# Reading an antibody interface on a PepSY domain protein

The starting design is an antibody Fv that sits across several strands of its target, a PepSY domain-containing protein from Dysgonomonas. The structures here are model-generated, and every effect on binding is predicted from them rather than measured.

Target sequence, possibly one domain of the protein: MNKLHISFISMLMTLLLFSCKELTTEGLRQHIKEEITTEVAQINGVKVIDFQMVHEQGNYYNGTLTTKENGEVFVYDVIVTYDGSNYKWEIITE

Starting design: VH: EVQLVESGGGLIQPGGSLRLSCAASGFTFSKYWMSWVRQAPGKGLEWVSVILKTGFAYYADSVKGRFTISRDNSKNTLYLQMSSLRAEDTAVYYCARLHNTVLEYWGQGTMVTVSS VL: DIQMTQSPFTLSASVGDRVTITCRASQSIDGLLNWYQQKPGKAPKLLIYAADSLQSGVPSRFSGSESGTDFTLTISSLQPEDFATYYCQQGLRYPFTFGQGTKVEIK

Here is the predicted structure of the unmutated complex.
């Protein structure tokens, strides 16, 4: 039985860099995975299973988010930008 | 009915280039991730690449830097541009529709033979 | 990369036999395990997704189960059309990986 997809709210996140150290692609992935996981923990029956991300070009990264939502697996595109100081991510829902 | 039809396979020399096509019908092509999977003669299945709805792609390490997956949503067609071909790339190449980690539907495959 | 170890590589059986094929993941894959059937000269066909969910149109004699990182495909009563090669595939993360396959042959 298919459940209604739970829409993720697009999040604009600013990373405050007290150390002024740029994140590697893996470091960025871990930060974003943690943030997405925190956001979905507020949604009953939804959990993050995996998040992969690769650098596309310039400030753009492309991610894939795998969730389990009331027992059913879903995979989403995630658009990520990171300019060395600030990053944003948006889960593309349909 | 979902249909996937590969074409463009053939005999090519090592170091050569070849472009495979996969014509899709029976579904809204732009809503799905698409994948290539290959099978060397007498061997198992090997995942090759996936293209996301956004056009971004992941590749197996064995083909990274040599193969490029692409899609044309207006033509409902998936492509695999292969370059710097090697004998170990010899395989039947399948296109498949990917949905939520599952290779749901597969084409019939097209044979690529890399031989001197 | 997540390694998928499939066993046995070859299995001889008779029509009517109960057949069990095992696939083990090198790490947890959260039940994201798919099973495919491939007959000679044909493309693979999806049988089971998400460890135990039967694809539409697949006979009910096929079933899947999971225990930790061990996954099992069972054919409760083997039919003549079931002589084929079976592959498992993990779907948790790229690169997707397959088991080496299990060929089910006539005894």
């Amino acid at each position: 039985m298919n459940k209604l997809h739970i829409s993720f709210i697009s999040m604009l996140m600013t990373l405050l860099l007290f150390s002024c150290k740029e994140l590697t692609t893996e470091g960025l992935r871990q930060h974003i995975k943690e943030e997405i996981t925190t956001e979905v923990a507020q949604i009953n029956g939804v959990k993050v299973i995996d998040f992969q991300m690769v650098h596309e070009q310039g400030n753009y990264y492309n991610g894939t988010l795998t969730t389990k939502e009331n027992g059913e697996v879903f995979v989403y595109d995630v658009i990520v930008t990171y300019d060395g100081s600030n990053y944003k991510w948006e889960i593309i829902t349909e | 009915e979902v249909q996937l039809v590969e074409s463009g396979g053939g005999l090519i020399q090592p170091g050569g280039s070849l472009r495979l096509s996969c014509a899709a019908s029976g579904f809204t092509f732009s809503k799905y991730w698409m994948s290539w999977v290959r099978q060397a003669p007498g061997k198992g299945l090997e995942w090759v690449s996936v293209i996301l709805k956004t056009g971004f792609a992941y590749y197996a390490d064995s083909v990274k830097g040599r193969f490029t997956i692409s899609r044309d949503n207006s033509k409902n067609t998936l492509y695999l541009q292969m370059s710097s071909l090697r004998a170990e790339d010899t395989a039947v190449y399948y296109c498949a529709r990917l949905h939520n980690t599952v290779l749901e539907y597969w084409g019939q495959g097209t044979m690529v033979t890399v031989s001197s | 990369d997540i390694q998928m170890t499939q066993s046995p590589f070859t299995l001889s059986a008779s029509v009517g036999d109960r057949v069990t094929i095992t696939c083990r993941a090198s790490q947890s894959i959260d039940g994201l395990l798919n099973w495919y059937q491939q007959k000679p000269g044909k493309a693979p066909k999806l049988l089971i997704y998400a460890a135990d969910s039967l694809q539409s149109g697949v006979p009910s004699r096929f079933s899947g189960s999971e225990s930790g990182t061990d996954f099992t495909l069972t054919i409760s009563s083997l039919q003549p059309e079931d002589f084929a090669t079976y592959y498992c595939q993990q779907g948790l993360r790229y690169p997707f990986t397959f088991g080496q396959g299990t060929k089910v042959e006539i005894k």

H: and L: mark the antibody's heavy and light chains, and unprefixed residues belong to the target. Numbering is sequential along each chain.

CDR-H1 and CDR-H2 cover the surface around V54, N62, T64 and D77, while H:N100 in CDR-H3 hydrogen-bonds to the backbone of V73 and V75. The light chain meets I49, D50, Q52 and V73. Each candidate is built from and compared with the reference, the best design so far.

## The aromatic residues of CDR-H1 and CDR-H2

The first candidate makes the edit H:F56→M, replacing a ring that lies against V54, E56 and N62. It underperforms in silico. The model cannot place it confidently, so there are no new contacts to interpret, though a flexible methionine may cover this patch less well than a ring.

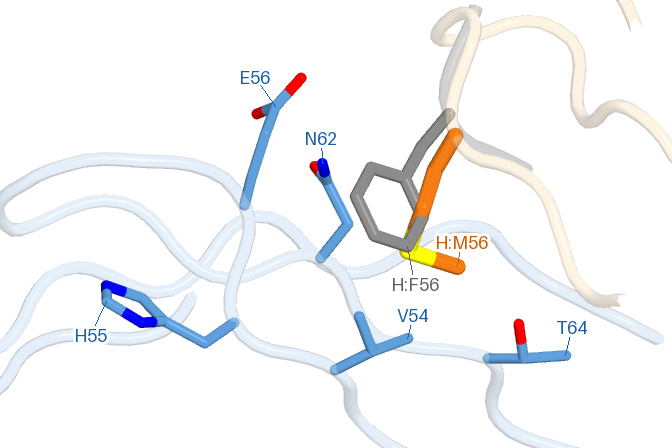
H:F56→M near V54, E56 and N62, with the old side chain gray, the new one orange and target residues blue. Each close-up shows one of several predicted models, with close polar atoms joined by dashes; some don't hold up in repeat predictions, and the text doesn't count them.

Next, H:W33→Y is paired with H:Y58→W. The old tryptophan touches T64, V75, Y76 and D77, and the old tyrosine touches V54 and T64. Predicted binding is greatly improved, and this becomes the reference. H:Y33 hydrogen-bonds to both the side chain and backbone of D77, while H:W58 extends to Q52 and M53. The backbone of H:T54 also gains a bond to D77. Better polar pairing and broader coverage may both contribute, but their shares cannot be separated.

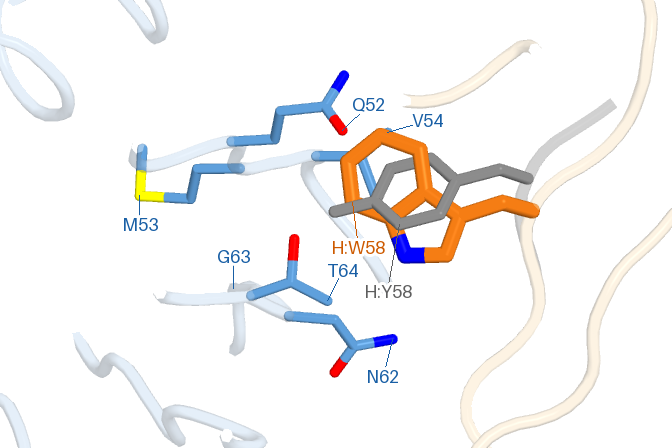
H:Y58→W beside Q52, M53, V54 and T64.

H:Y33→I with H:W58→Y replaces both the tyrosine bonded to D77 and the tryptophan spanning Q52, M53, V54 and T64. This candidate is less likely to bind, by the model. H:I33 touches only V75, and H:Y58 gains a hydrogen bond to T64 but loses M53 and V54. Either loss could matter.

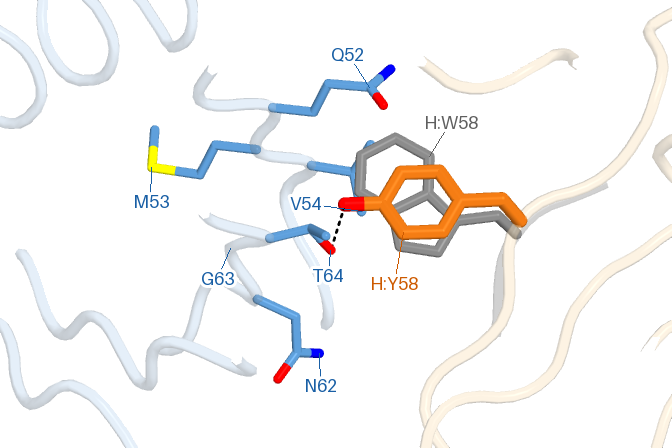
H:W58→Y among Q52, M53, V54 and T64.

Another candidate combines H:Y33→I, again removing the hydroxyl at D77, with H:F56→L, whose ring now contacts N62 and I79. The pair is predicted to be harmful. Isoleucine again keeps only V75, and leucine keeps only N62. Lost bonds to D77 are a plausible common cause for both isoleucine candidates, although neither isolates that edit.

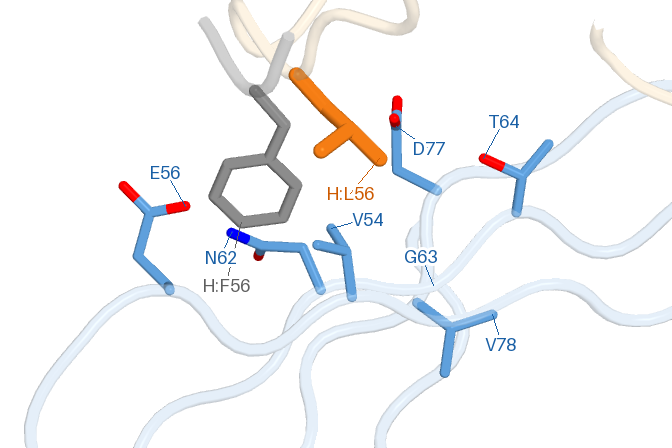
H:F56→L with V54, E56, N62 and D77 nearby.

## In and around the CDR3 loops

L:F96→W enlarges a CDR-L3 residue that has no stable contact with the target. Predicted binding is reduced. The tryptophan makes no stable contact either, while H:L52 loses T64 and H:W58 gains a hydrogen bond to it. The extra bulk may shift neighbouring loops.

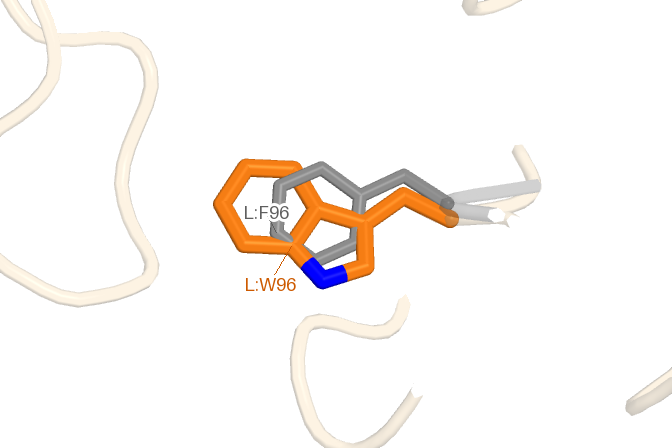
L:F96→W, with no target residue close enough to draw.

H:L98→D puts a charge in CDR-H3, where the leucine has no steady hold on the target. The candidate outperforms the reference in silico and takes its place. Aspartate also stays off the target, but H:N100 now touches V73 and the backbone of L:D30 bonds to K68, while L:Y94 loses T64. An indirect effect on loop shape is possible, though the same gains appeared in an unsuccessful candidate and cannot alone explain this.

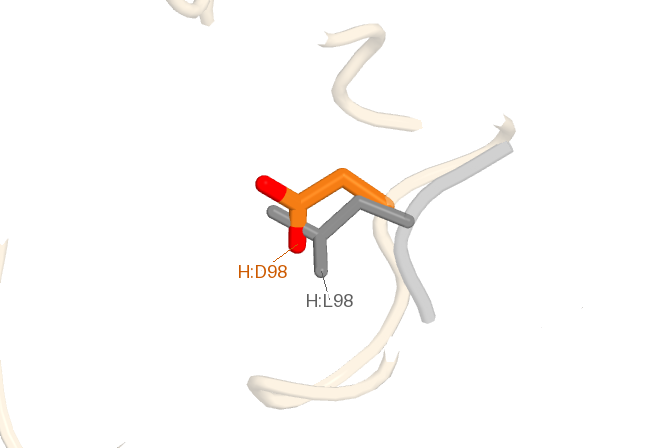
H:L98→D, with no target residue within drawing range.

L:R93→K exchanges an arginine that contacts Q52 and forms a salt bridge with D50. The edit is predicted to be harmless, with no clear gain, so arginine stays. Lysine preserves these interactions, suggesting that positive charge matters more than which residue supplies it.

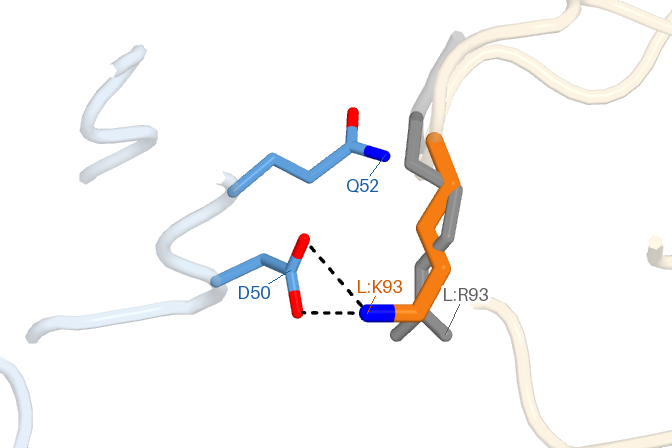
L:R93→K next to D50 and Q52.

## Behind CDR-H1

H:F29→I alters a residue that does not consistently touch the target. The resulting design is more likely to bind, by the model, and becomes the reference. Isoleucine adds no contact, and H:W58 loses M53, so the contacts do not explain the gain. This position usually faces into the antibody, where it could influence how the loop sits.

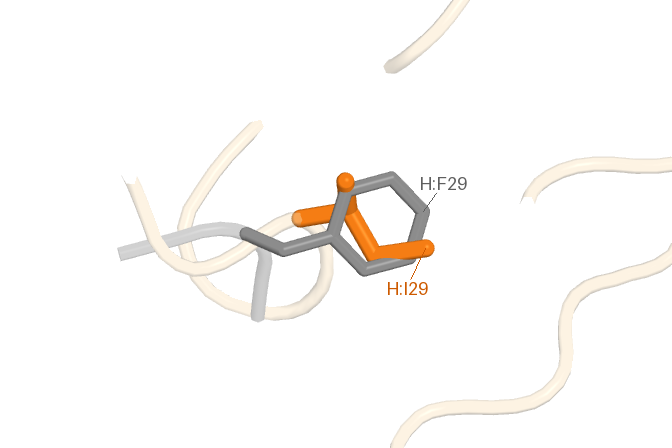
H:F29→I, with no target residue near enough to show.

## Polar contacts across the strands

H:T54→I arrives together with L:L92→D. The threonine touches I79 and hydrogen-bonds to D77 through both side chain and backbone, while the leucine rests against D50. Predicted binding is sharply reduced. Isoleucine keeps the backbone bond but has no hydroxyl for D77, and L:D92 puts a negative charge beside the negative D50. Both changes look unfavorable, and neither is tested alone.

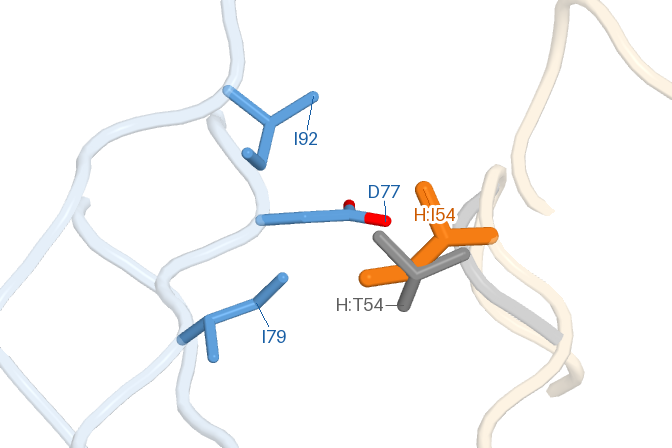
H:T54→I near D77, I79 and I92.

H:N100→W replaces the asparagine that touches V73 and F74 and bonds to the backbone of V73 and V75. It underperforms in silico. Tryptophan lies against V73, F74 and V75 but makes no hydrogen bonds there. Despite its hydrophobic side chains, this strand probably needs a partner for its exposed backbone.

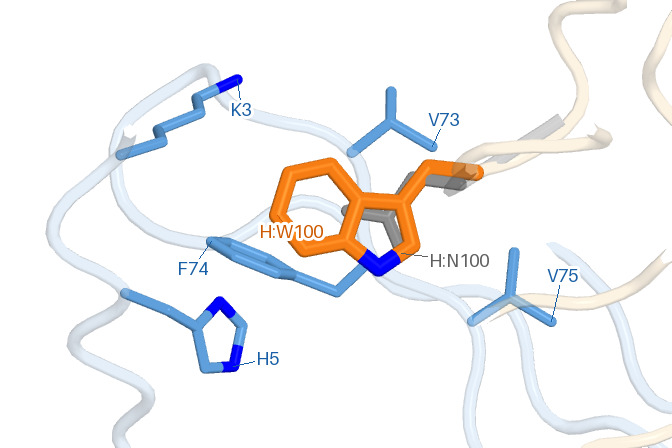
H:N100→W alongside V73, F74 and V75.

## The light-chain rim

L:Y94→L changes a residue whose only steady contact is now a bond from its own backbone to Q52. The edit is predicted to be harmful. That bond survives, while H:T54 loses I79 and H:W58 regains M53. The direct contacts offer no explanation, but the ring may help position the surrounding loops.

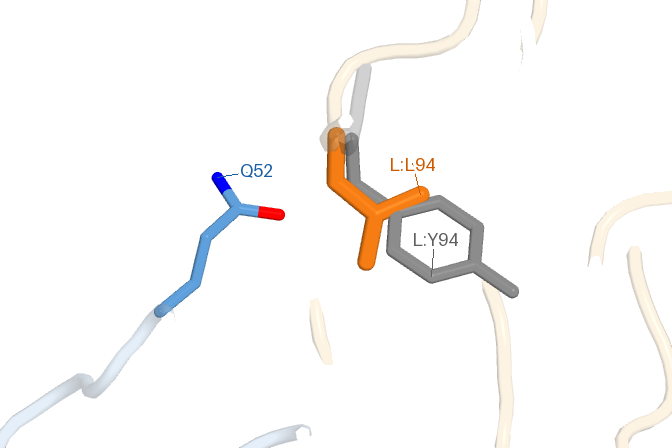
L:Y94→L beside Q52.

L:D30→L removes an aspartate that touches I49 and bonds through its backbone to K68. The candidate is less likely to bind, by the model. Leucine keeps I49 but loses the bond. Aspartate may hold the loop in a suitable shape, and its charge may suit the nearby lysine.

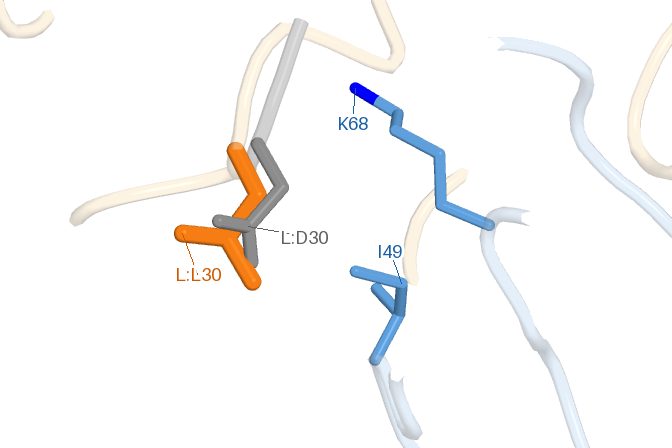
L:D30→L near I49 and K68.

## CDR-H2 and the contact with Q52

H:K53→R replaces a lysine that bonds to D77 only through its backbone. Predicted binding is essentially unchanged, and the reference stays. Arginine keeps that bond, adds a salt bridge with D77 and bonds to the backbone of V75. Exposed interactions like these may barely repay the cost of displacing water and fixing a long side chain.

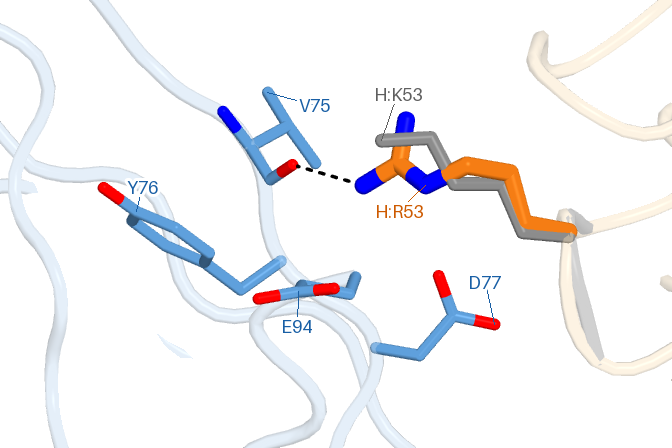
H:K53→R near V75, D77 and E94.

H:K53→Y puts a ring in place of the same backbone-bonded lysine. This is predicted to be harmless but no better, and is not kept. Tyrosine retains the bond and leans on D77, while H:Y33 loses its bond to the D77 backbone and H:T54 loses I79. The backbone interaction, shared by lysine, arginine and tyrosine, seems to be what counts.

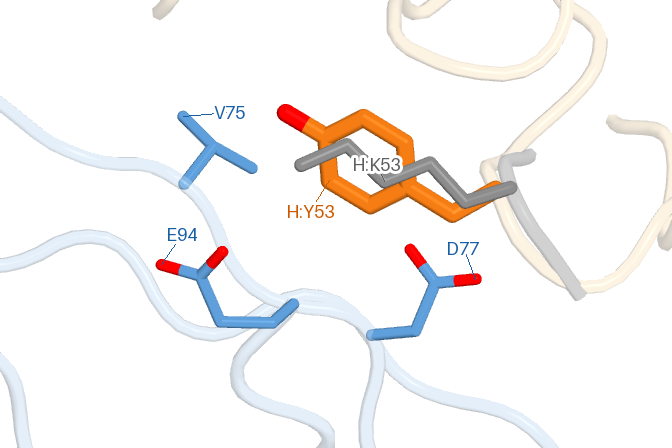
H:K53→Y with V75, D77 and E94.

H:F56→N and L:Y94→S replace the ring now lying against E56 and N62 and the tyrosine whose backbone bonds to Q52. The candidate underperforms badly in silico. Asparagine bonds to N62 but loses E56, and serine keeps the Q52 bond. Elsewhere, H:N100 lets go of V73 and H:Y33 loses T64. Removing both rings may loosen the wider interface, though the blame cannot be divided.

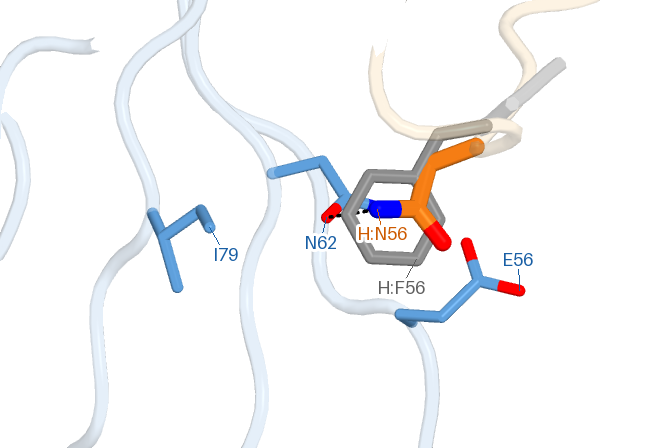
H:F56→N among E56, N62 and I79.

## What this target wants

The best design carries H:F29→I, H:W33→Y, H:Y58→W and H:L98→D. Its interface is modelled with confidence, and its predicted binding is greatly improved over the start.

Final design: VH: EVQLVESGGGLIQPGGSLRLSCAASGFTISKYYMSWVRQAPGKGLEWVSVILKTGFAWYADSVKGRFTISRDNSKNTLYLQMSSLRAEDTAVYYCARDHNTVLEYWGQGTMVTVSS VL: DIQMTQSPFTLSASVGDRVTITCRASQSIDGLLNWYQQKPGKAPKLLIYAADSLQSGVPSRFSGSESGTDFTLTISSLQPEDFATYYCQQGLRYPFTFGQGTKVEIK

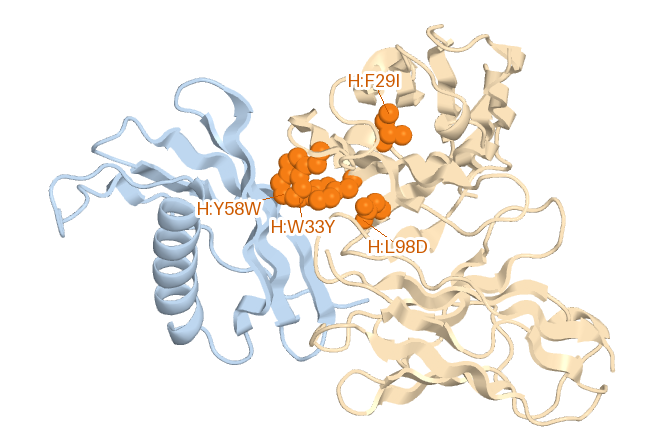
The whole final complex, with the target pale blue, the binder pale orange and side chains that differ from the start as orange spheres.

The predictions favor hydroxyl groups facing D77, from H:Y33 and H:T54, and broad rings over the neighbouring strands, with H:W58 covering Q52, V54 and T64 and H:F56 lying against E56 and N62. Much of this evidence comes from paired edits. They also favor a small hydrogen-bonding side chain at H:N100 for the backbone of V73 and V75, aspartate at L:D30 near K68, and a positive charge at L:R93 for D50. H:K53 tolerates quite different side chains.

Away from direct side-chain contact, the model prefers H:I29, H:D98, L:Y94 and L:F96. The changes it suggests avoiding are trading hydrogen-bonding groups for hydrophobic bulk, removing the rings at H:F56 or L:Y94, enlarging L:F96 and, probably, placing an acid beside D50.